Side-chain swaps in a nanobody designed against WbuC

The target is WbuC, a protein of the Enterobacteriaceae, and the sequence used here may represent a single domain of it. All structures and binding effects described below are computed, and none is measured.

Target sequence: MKVSFVSQDDFENLIQEAFASVRLRSHLLLHESPNDAVQRIMIGLVKGTYIPPHFHEFQHQWEHFHVFQGEVELMLFDSNGCLNKKVILGGQSKNIIAQISPLTPHTLVCRSPTAVIMEIKEGPFDEKCAKVIPSWSYSEDYSILSRDRIIAMMGQLSIGDRFSL

Starting nanobody (VHH): EVQLVESGGGLVQAGGSLRLFCAASGFTLSGAYVAWLRQAPGKRREWVALIDTDSETAYADSVKDRFTISRDNAKNTVSLQMNSLKPEDTAIYFCARQMPDGSVLWGQGTQVTVSS

Backbone model:
Amino acid sequence: MKVSFVSQDDFENLIQEAFASVRLRSHLLLHESPNDAVQRIMIGLVKGTYIPPHFHEFQHQWEHFHVFQGEVELMLFDSNGCLNKKVILGGQSKNIIAQISPLTPHTLVCRSPTAVIMEIKEGPFDEKCAKVIPSWSYSEDYSILSRDRIIAMMGQLSIGDRFSL
Amino acid sequence: EVQLVESGGGLVQAGGSLRLFCAASGFTLSGAYVAWLRQAPGKRREWVALIDTDSETAYADSVKDRFTISRDNAKNTVSLQMNSLKPEDTAIYFCARQMPDGSVLWGQGTQVTVSS
Repeated sequence: MKVSFVSQDDFENLIQEAFASVRLRSHLLLHESPNDAVQRIMIGLVKGTYIPPHFHEFQHQWEHFHVFQGEVELMLFDSNGCLNKKVILGGQSKNIIAQISPLTPHTLVCRSPTAVIMEIKEGPFDEKCAKVIPSWSYSEDYSILSRDRIIAMMGQLSIGDRFSL
Repeated sequence: EVQLVESGGGLVQAGGSLRLFCAASGFTLSGAYVAWLRQAPGKRREWVALIDTDSETAYADSVKDRFTISRDNAKNTVSLQMNSLKPEDTAIYFCARQMPDGSVLWGQGTQVTVSS
């Protein structure tokens, strides 16, 4: 029987790789191929990483997030880009895990200096159909200066506010 | 020219303390995301402490409660206070900042040696 482990050393490496990454986040894939039935991804995050609000259009594309270290904020939007819910996961929060239905626009914001989370989702993974970026969202193709402005705006959103610079 | 320069390293006995400084020239550290990392001989570089844009801090488990990172905006420095030093803290210590273009600016490093 072959077994593999994720340890505290892996968490430290994820954080270091995230800090050195243009996107301020890093990934460790626990599944062997994009075709695996269950995709399991460890993610290192540093504050300032920008994950565009997105959703998954097919019925099987739920997502599970589990926070191992730090705090992240889950933000949920309506179809027009108005924030309708935000929830802290991890840290001192009572909420540790979130599971998100398909067709639900959402993002995560790293609220602590660093965080380590796991994402679980149903495979197979197809890059072309992995997620949908709504028209009111901003893609990650923006420069780091644009990223910093978007992150600052996200920090000021209240329930009912539109996701907009 | 933009630079980060570390100082304050040296030889210290186990149980002792050192304070490292990271000084920036050519840009400001105020509001910057700054990290201290270290590399021991034969090991990968590992993060030690971080101070984010809101001056909130995080520490690697191996140094938690012994090391303190802080920022002095007036002097344009970030410092690392290292207490209760152990031989395993022996390493070259680097400060680093992610630059607006996405690259990471590293200092040249300062040697810390903890003798038993």

Residues are numbered sequentially along each chain, without an antibody numbering scheme. The site on WbuC includes a helical stretch carrying Q8, E12, I15, Q16, F19 and A20, followed by a loop with S21, V22 and L24. Strand residues V46 and T114, loop residues K47, S112 and P113, and helical residues I144, R147 and D148 also contribute. Each candidate is built on the best design so far, the incumbent, and is compared with it.

1. The first swap is P100M, in the binder's CDR3, where the proline has no stable contact with the target. If P100M is made, the binder is predicted to bind WbuC worse. No reliable bound structure emerges, so contacts cannot explain the decline. Proline restricts the backbone, and the loop may depend on that restraint.

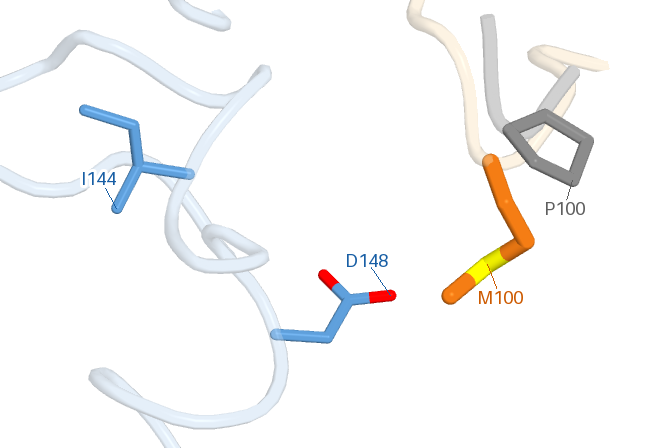
P100M is shown near target I144 and D148, with the old side chain in gray, the new one in orange and target residues in blue. These views use one predicted model apiece and draw its polar contacts as dashes; a bond that most other predictions lack is treated as absent in the text.

2. L50F enlarges a CDR2 leucine that rests against target F19. Introduce it, and the model gives a large decline in binding. The candidate has no dependable docking, but a plausible reading is that a rigid aromatic ring needs more room than this position offers.

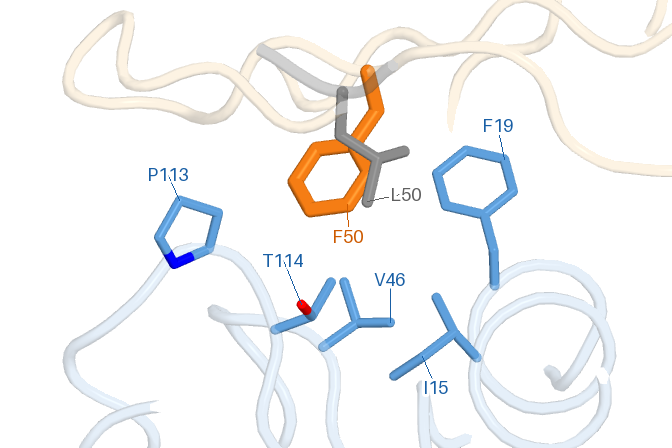
L50F is shown with target I15, F19, V46, P113 and T114.

3. Q98W replaces a CDR3 glutamine that hydrogen-bonds to the backbone of target S21 and lies against L24. With Q98W, the predicted affinity falls sharply, and the binder can no longer be placed with confidence. The bulky indole probably cannot approach the target backbone as a slender, flexible polar chain does.

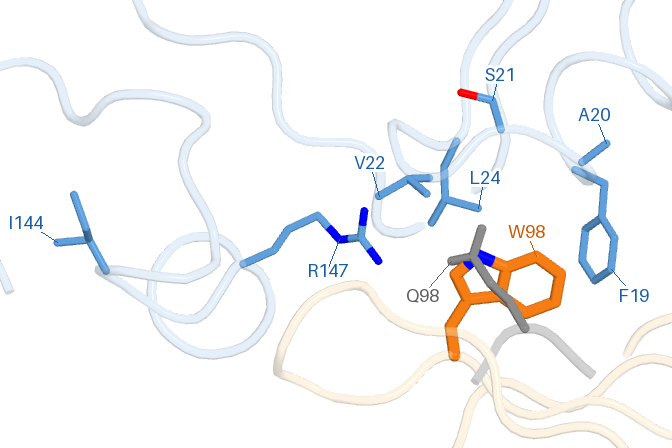
Q98W is shown with target F19, A20, S21, V22 and L24.

4. A96M lengthens a CDR3 alanine whose methyl group meets target F19. Scoring this swap suggests much poorer binding, with no trustworthy model of the complex. Methionine often pairs well with aromatic rings, but F19 may already sit too close to admit it.

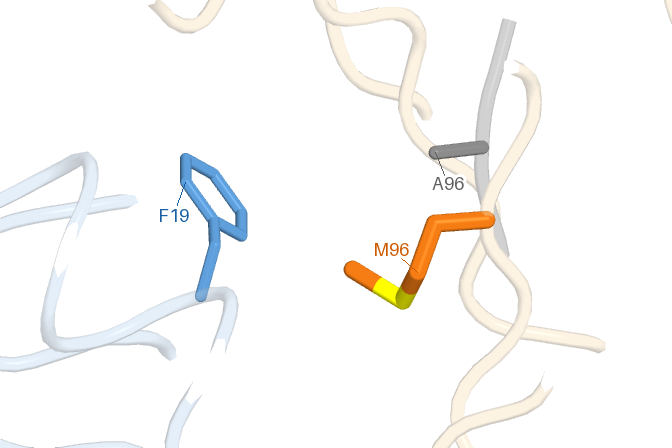
A96M is shown with target F19.

5. Q98K puts lysine in place of the glutamine that touches target S21 and L24. If this swap is made, the binder is expected to bind better. K98 hydrogen-bonds to the backbone of F19, A20 and S21 and packs against F19 and L24, while binder V104 gains contact with F19. Carbonyl groups left exposed at the end of a helix suit an ammonium group, which likely explains the gain. This candidate becomes the incumbent.

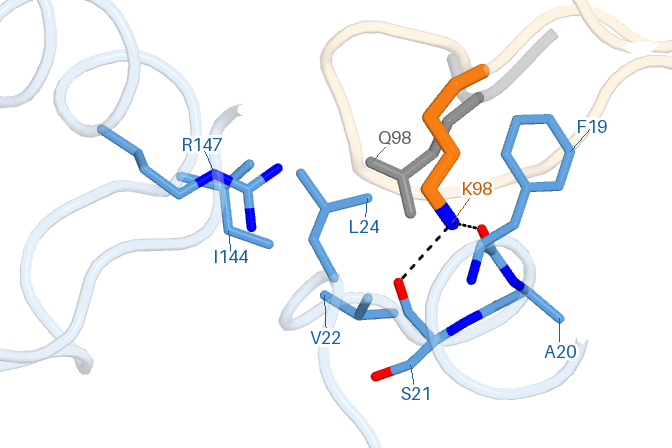
Q98K is shown with target F19, A20, S21 and L24.

6. A58I adds a branched side chain in CDR2, where alanine sits against target P113. Introducing it brings a steep decline in predicted binding. No credible bound arrangement is found, and the likely cause is too little space beside the proline ring.

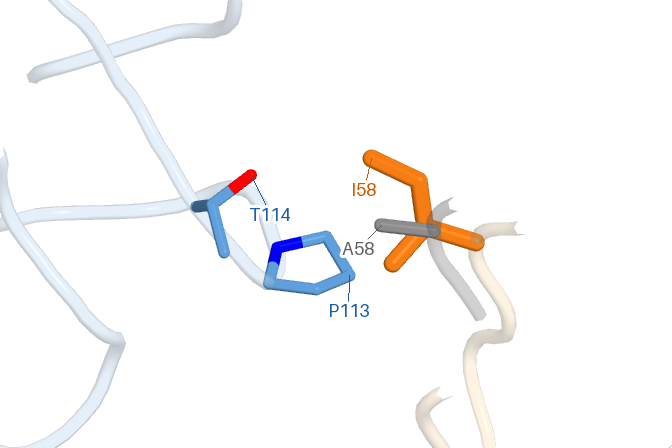
A58I is shown with target P113 and T114.

7. L50I exchanges the CDR2 leucine, which in the incumbent only grazes target T114, for its isomer. With L50I, the modelled affinity rises. I50 lightly touches I15, P113 and T114, and the backbone of binder P100 gains a hydrogen bond to target R147. Such faint contacts explain little, although isoleucine may fit the space better without adding the bulk of phenylalanine. The incumbent now carries Q98K/L50I.

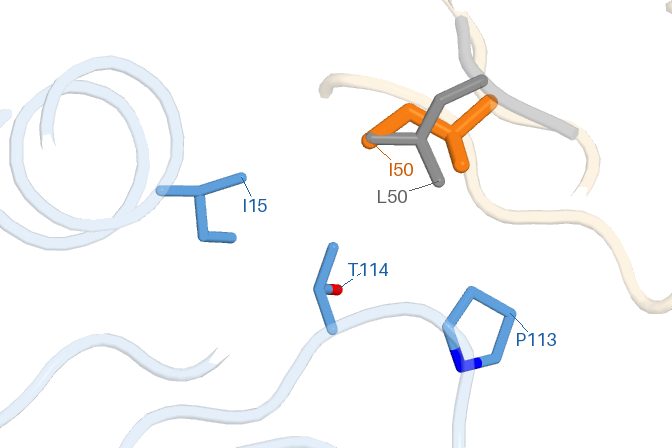
L50I is shown with target I15, P113 and T114.

8. K98R changes the CDR3 lysine, which in the incumbent bonds to the backbone of target F19 and S21 and packs against F19 and L24. Scoring K98R suggests poorer binding. Arginine retains only the L24 packing and brings its charge close to target R147, whose bond to binder P100 disappears. Positive charge alone therefore seems insufficient, and the compact tip of lysine appears to suit these carbonyls better than a broad guanidinium group.

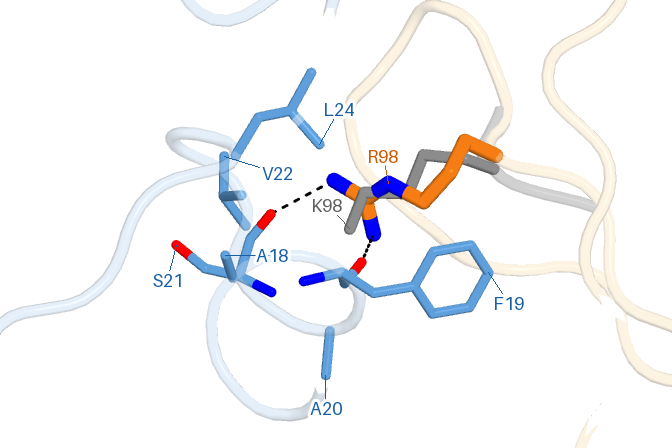
K98R is shown with target F19, A20, S21 and L24.

9. Y33I replaces a CDR1 tyrosine that lies against target F19 and V46 and hydrogen-bonds to the backbone of P113. If Y33I is made, the binder is predicted to bind about equally well. Isoleucine preserves the packing without the hydrogen bond. Elsewhere, binder K98 gains a bond to the backbone of target A20, and binder P100 loses its bond to R147. Nonpolar contact seems to be the main requirement at this position. The incumbent keeps its tyrosine.

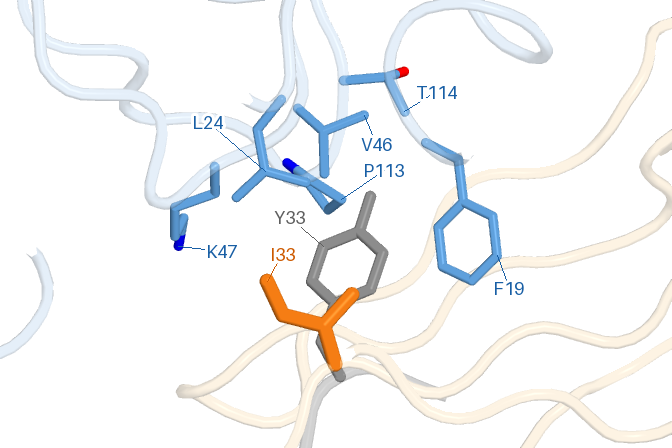
Y33I is shown with target F19, V46, K47 and P113.

10. S55D places an acid in CDR2, at a serine with no persistent target contact. Introduce it, and the computed binding barely shifts. The aspartate also finds no partner, which presumably makes the extra charge irrelevant, and the swap is not retained.

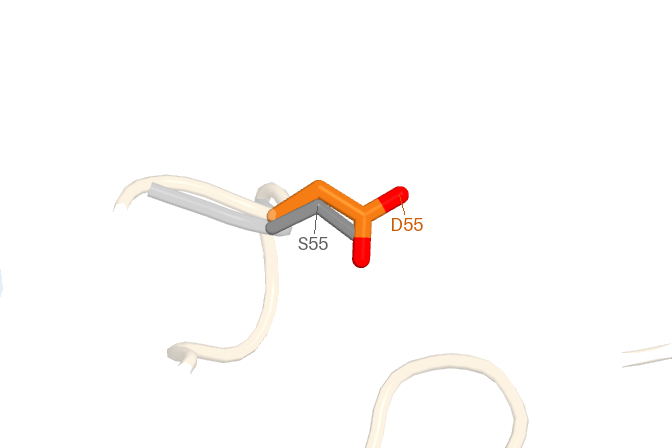
S55D is shown with no target residue near enough to be drawn.

11. G102F adds a ring to a CDR3 glycine that brushes target S21, V22 and R147. With G102F, the predicted affinity falls. The phenylalanine does pack against V22, L24, I144 and R147, but the bond from binder P100 to R147 is lost. Since that bond also vanishes with Y33I at no net cost, its loss is an incomplete explanation. The loop may need the backbone freedom of glycine more than it needs added packing.

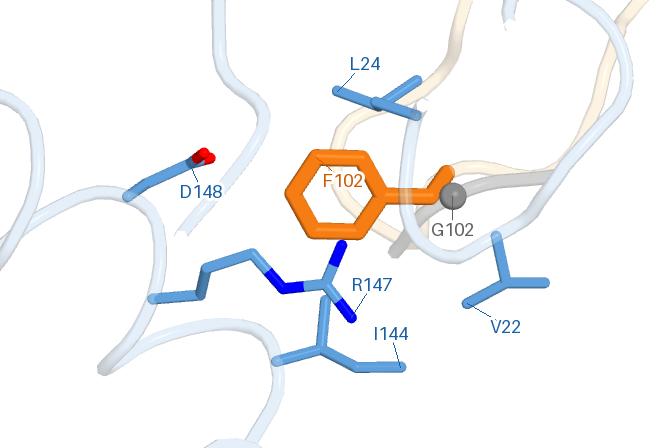
G102F is shown with target V22, L24, I144, R147 and D148.

12. D52S removes a CDR2 aspartate that forms a salt bridge with target K47 and packs against K47 and P113. Scoring D52S suggests far poorer binding. The serine holds no lasting contact, and binder W47 loses its bond to the backbone of E12 and its contacts with Q16. Changes so far from the swap imply that D52 helps to position the whole nanobody.

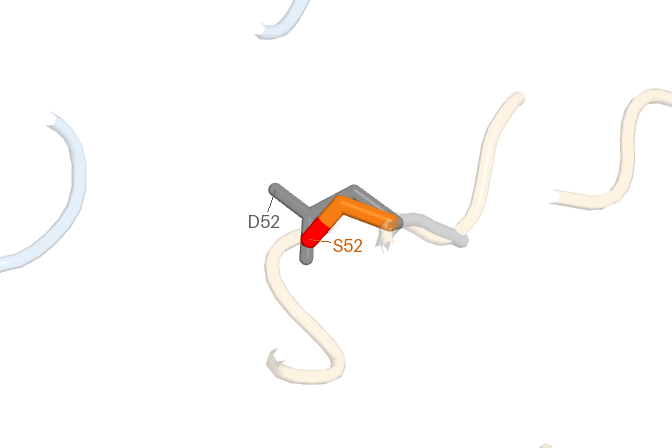
D52S is shown with the old binder laid onto the new pose and no target residue near enough to be drawn.

13. T57L alters a CDR2 threonine in marginal contact with target P113. If it is made, the binder is expected to bind about as well as before. Leucine is just as marginal, probably because this side chain points largely away from the target. Binder Y33 gains packing with P113, and binder W106 with F19, without a net benefit, so the incumbent stands.

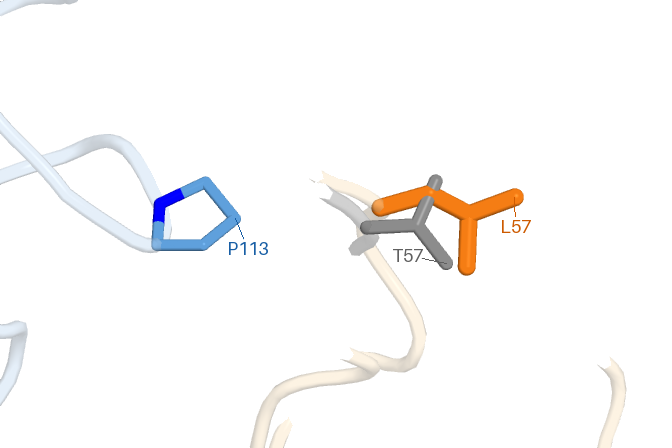
T57L is shown with target P113.

14. Y33R puts a charge in place of the CDR1 tyrosine that touches target F19, V46 and the backbone of P113. Introduce Y33R, and the prediction is a large decline in binding. Arginine still meets F19 and bonds to the backbone of K47, but it loses V46 and P113. Binder W47 gives up its backbone bond to Q16, and P100 its bond to R147. New contacts from binder L37, E56 and K98 to target Q16, K47 and A20, respectively, do not compensate. As isoleucine is tolerated, the likely problem is a positive charge on a nonpolar patch beside target K47.

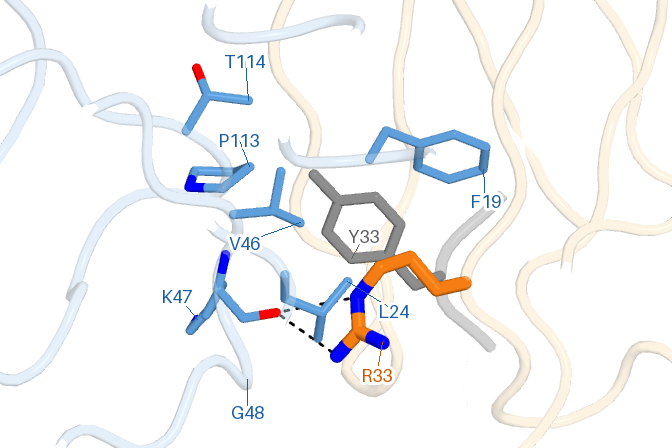
Y33R is shown with target F19, V46, K47 and P113.

15. A58I is now tested on the Q98K/L50I background, where the alanine still rests against target P113. With this swap, the predicted affinity again falls steeply, and no reliable complex is obtained. The repeated result supports the inference that space here is tight, whichever of the two aliphatic residues occupies position 50.

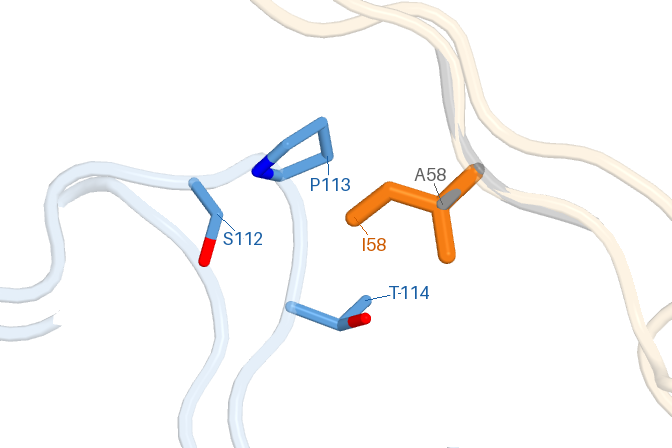
A58I is shown with target S112, P113 and T114, the variant being laid onto the earlier design's pose.

The best design overall carries Q98K/L50I. It is predicted to bind far better than the starting nanobody, and its interface is modelled with confidence.

Final sequence: EVQLVESGGGLVQAGGSLRLFCAASGFTLSGAYVAWLRQAPGKRREWVAIIDTDSETAYADSVKDRFTISRDNAKNTVSLQMNSLKPEDTAIYFCARKMPDGSVLWGQGTQVTVSS

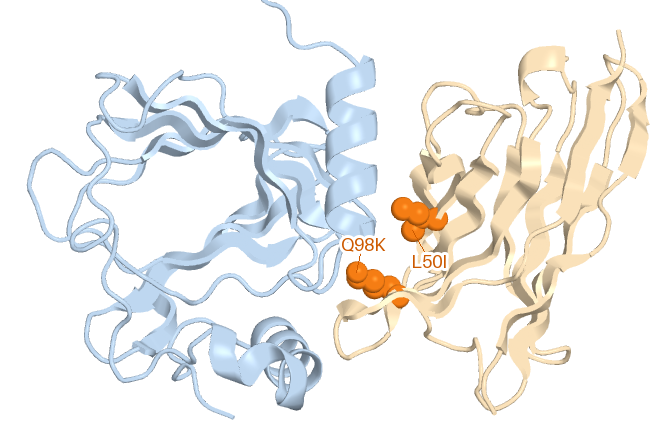
The final complex is shown with the target in pale blue, the binder in pale orange and the side chains that differ from the start as orange spheres.

The predictions favor a binder that closely surrounds target F19, using Y33, A35, A96, K98 and V104. Position 33 needs a largely nonpolar side chain, with tyrosine and isoleucine about equal, and position 50 does best with isoleucine among the residues tried. Lysine is preferred at 98, where it reaches the target backbone at the end of the helix. An acid at 52 pairs with target K47, supported by D54. Framework residues W47 and D61 cover the helix from target Q8 to Q16, although neither is varied here.

The predictions disfavor added bulk at 50, 58, 96 and 98, arginine at 33 or 98, and loss of the acid at 52. They also favor leaving P100 and G102 in CDR3, while the swaps at 55 and 57 make little difference. In these models, WbuC rewards close fit and well-placed charges more than larger side chains.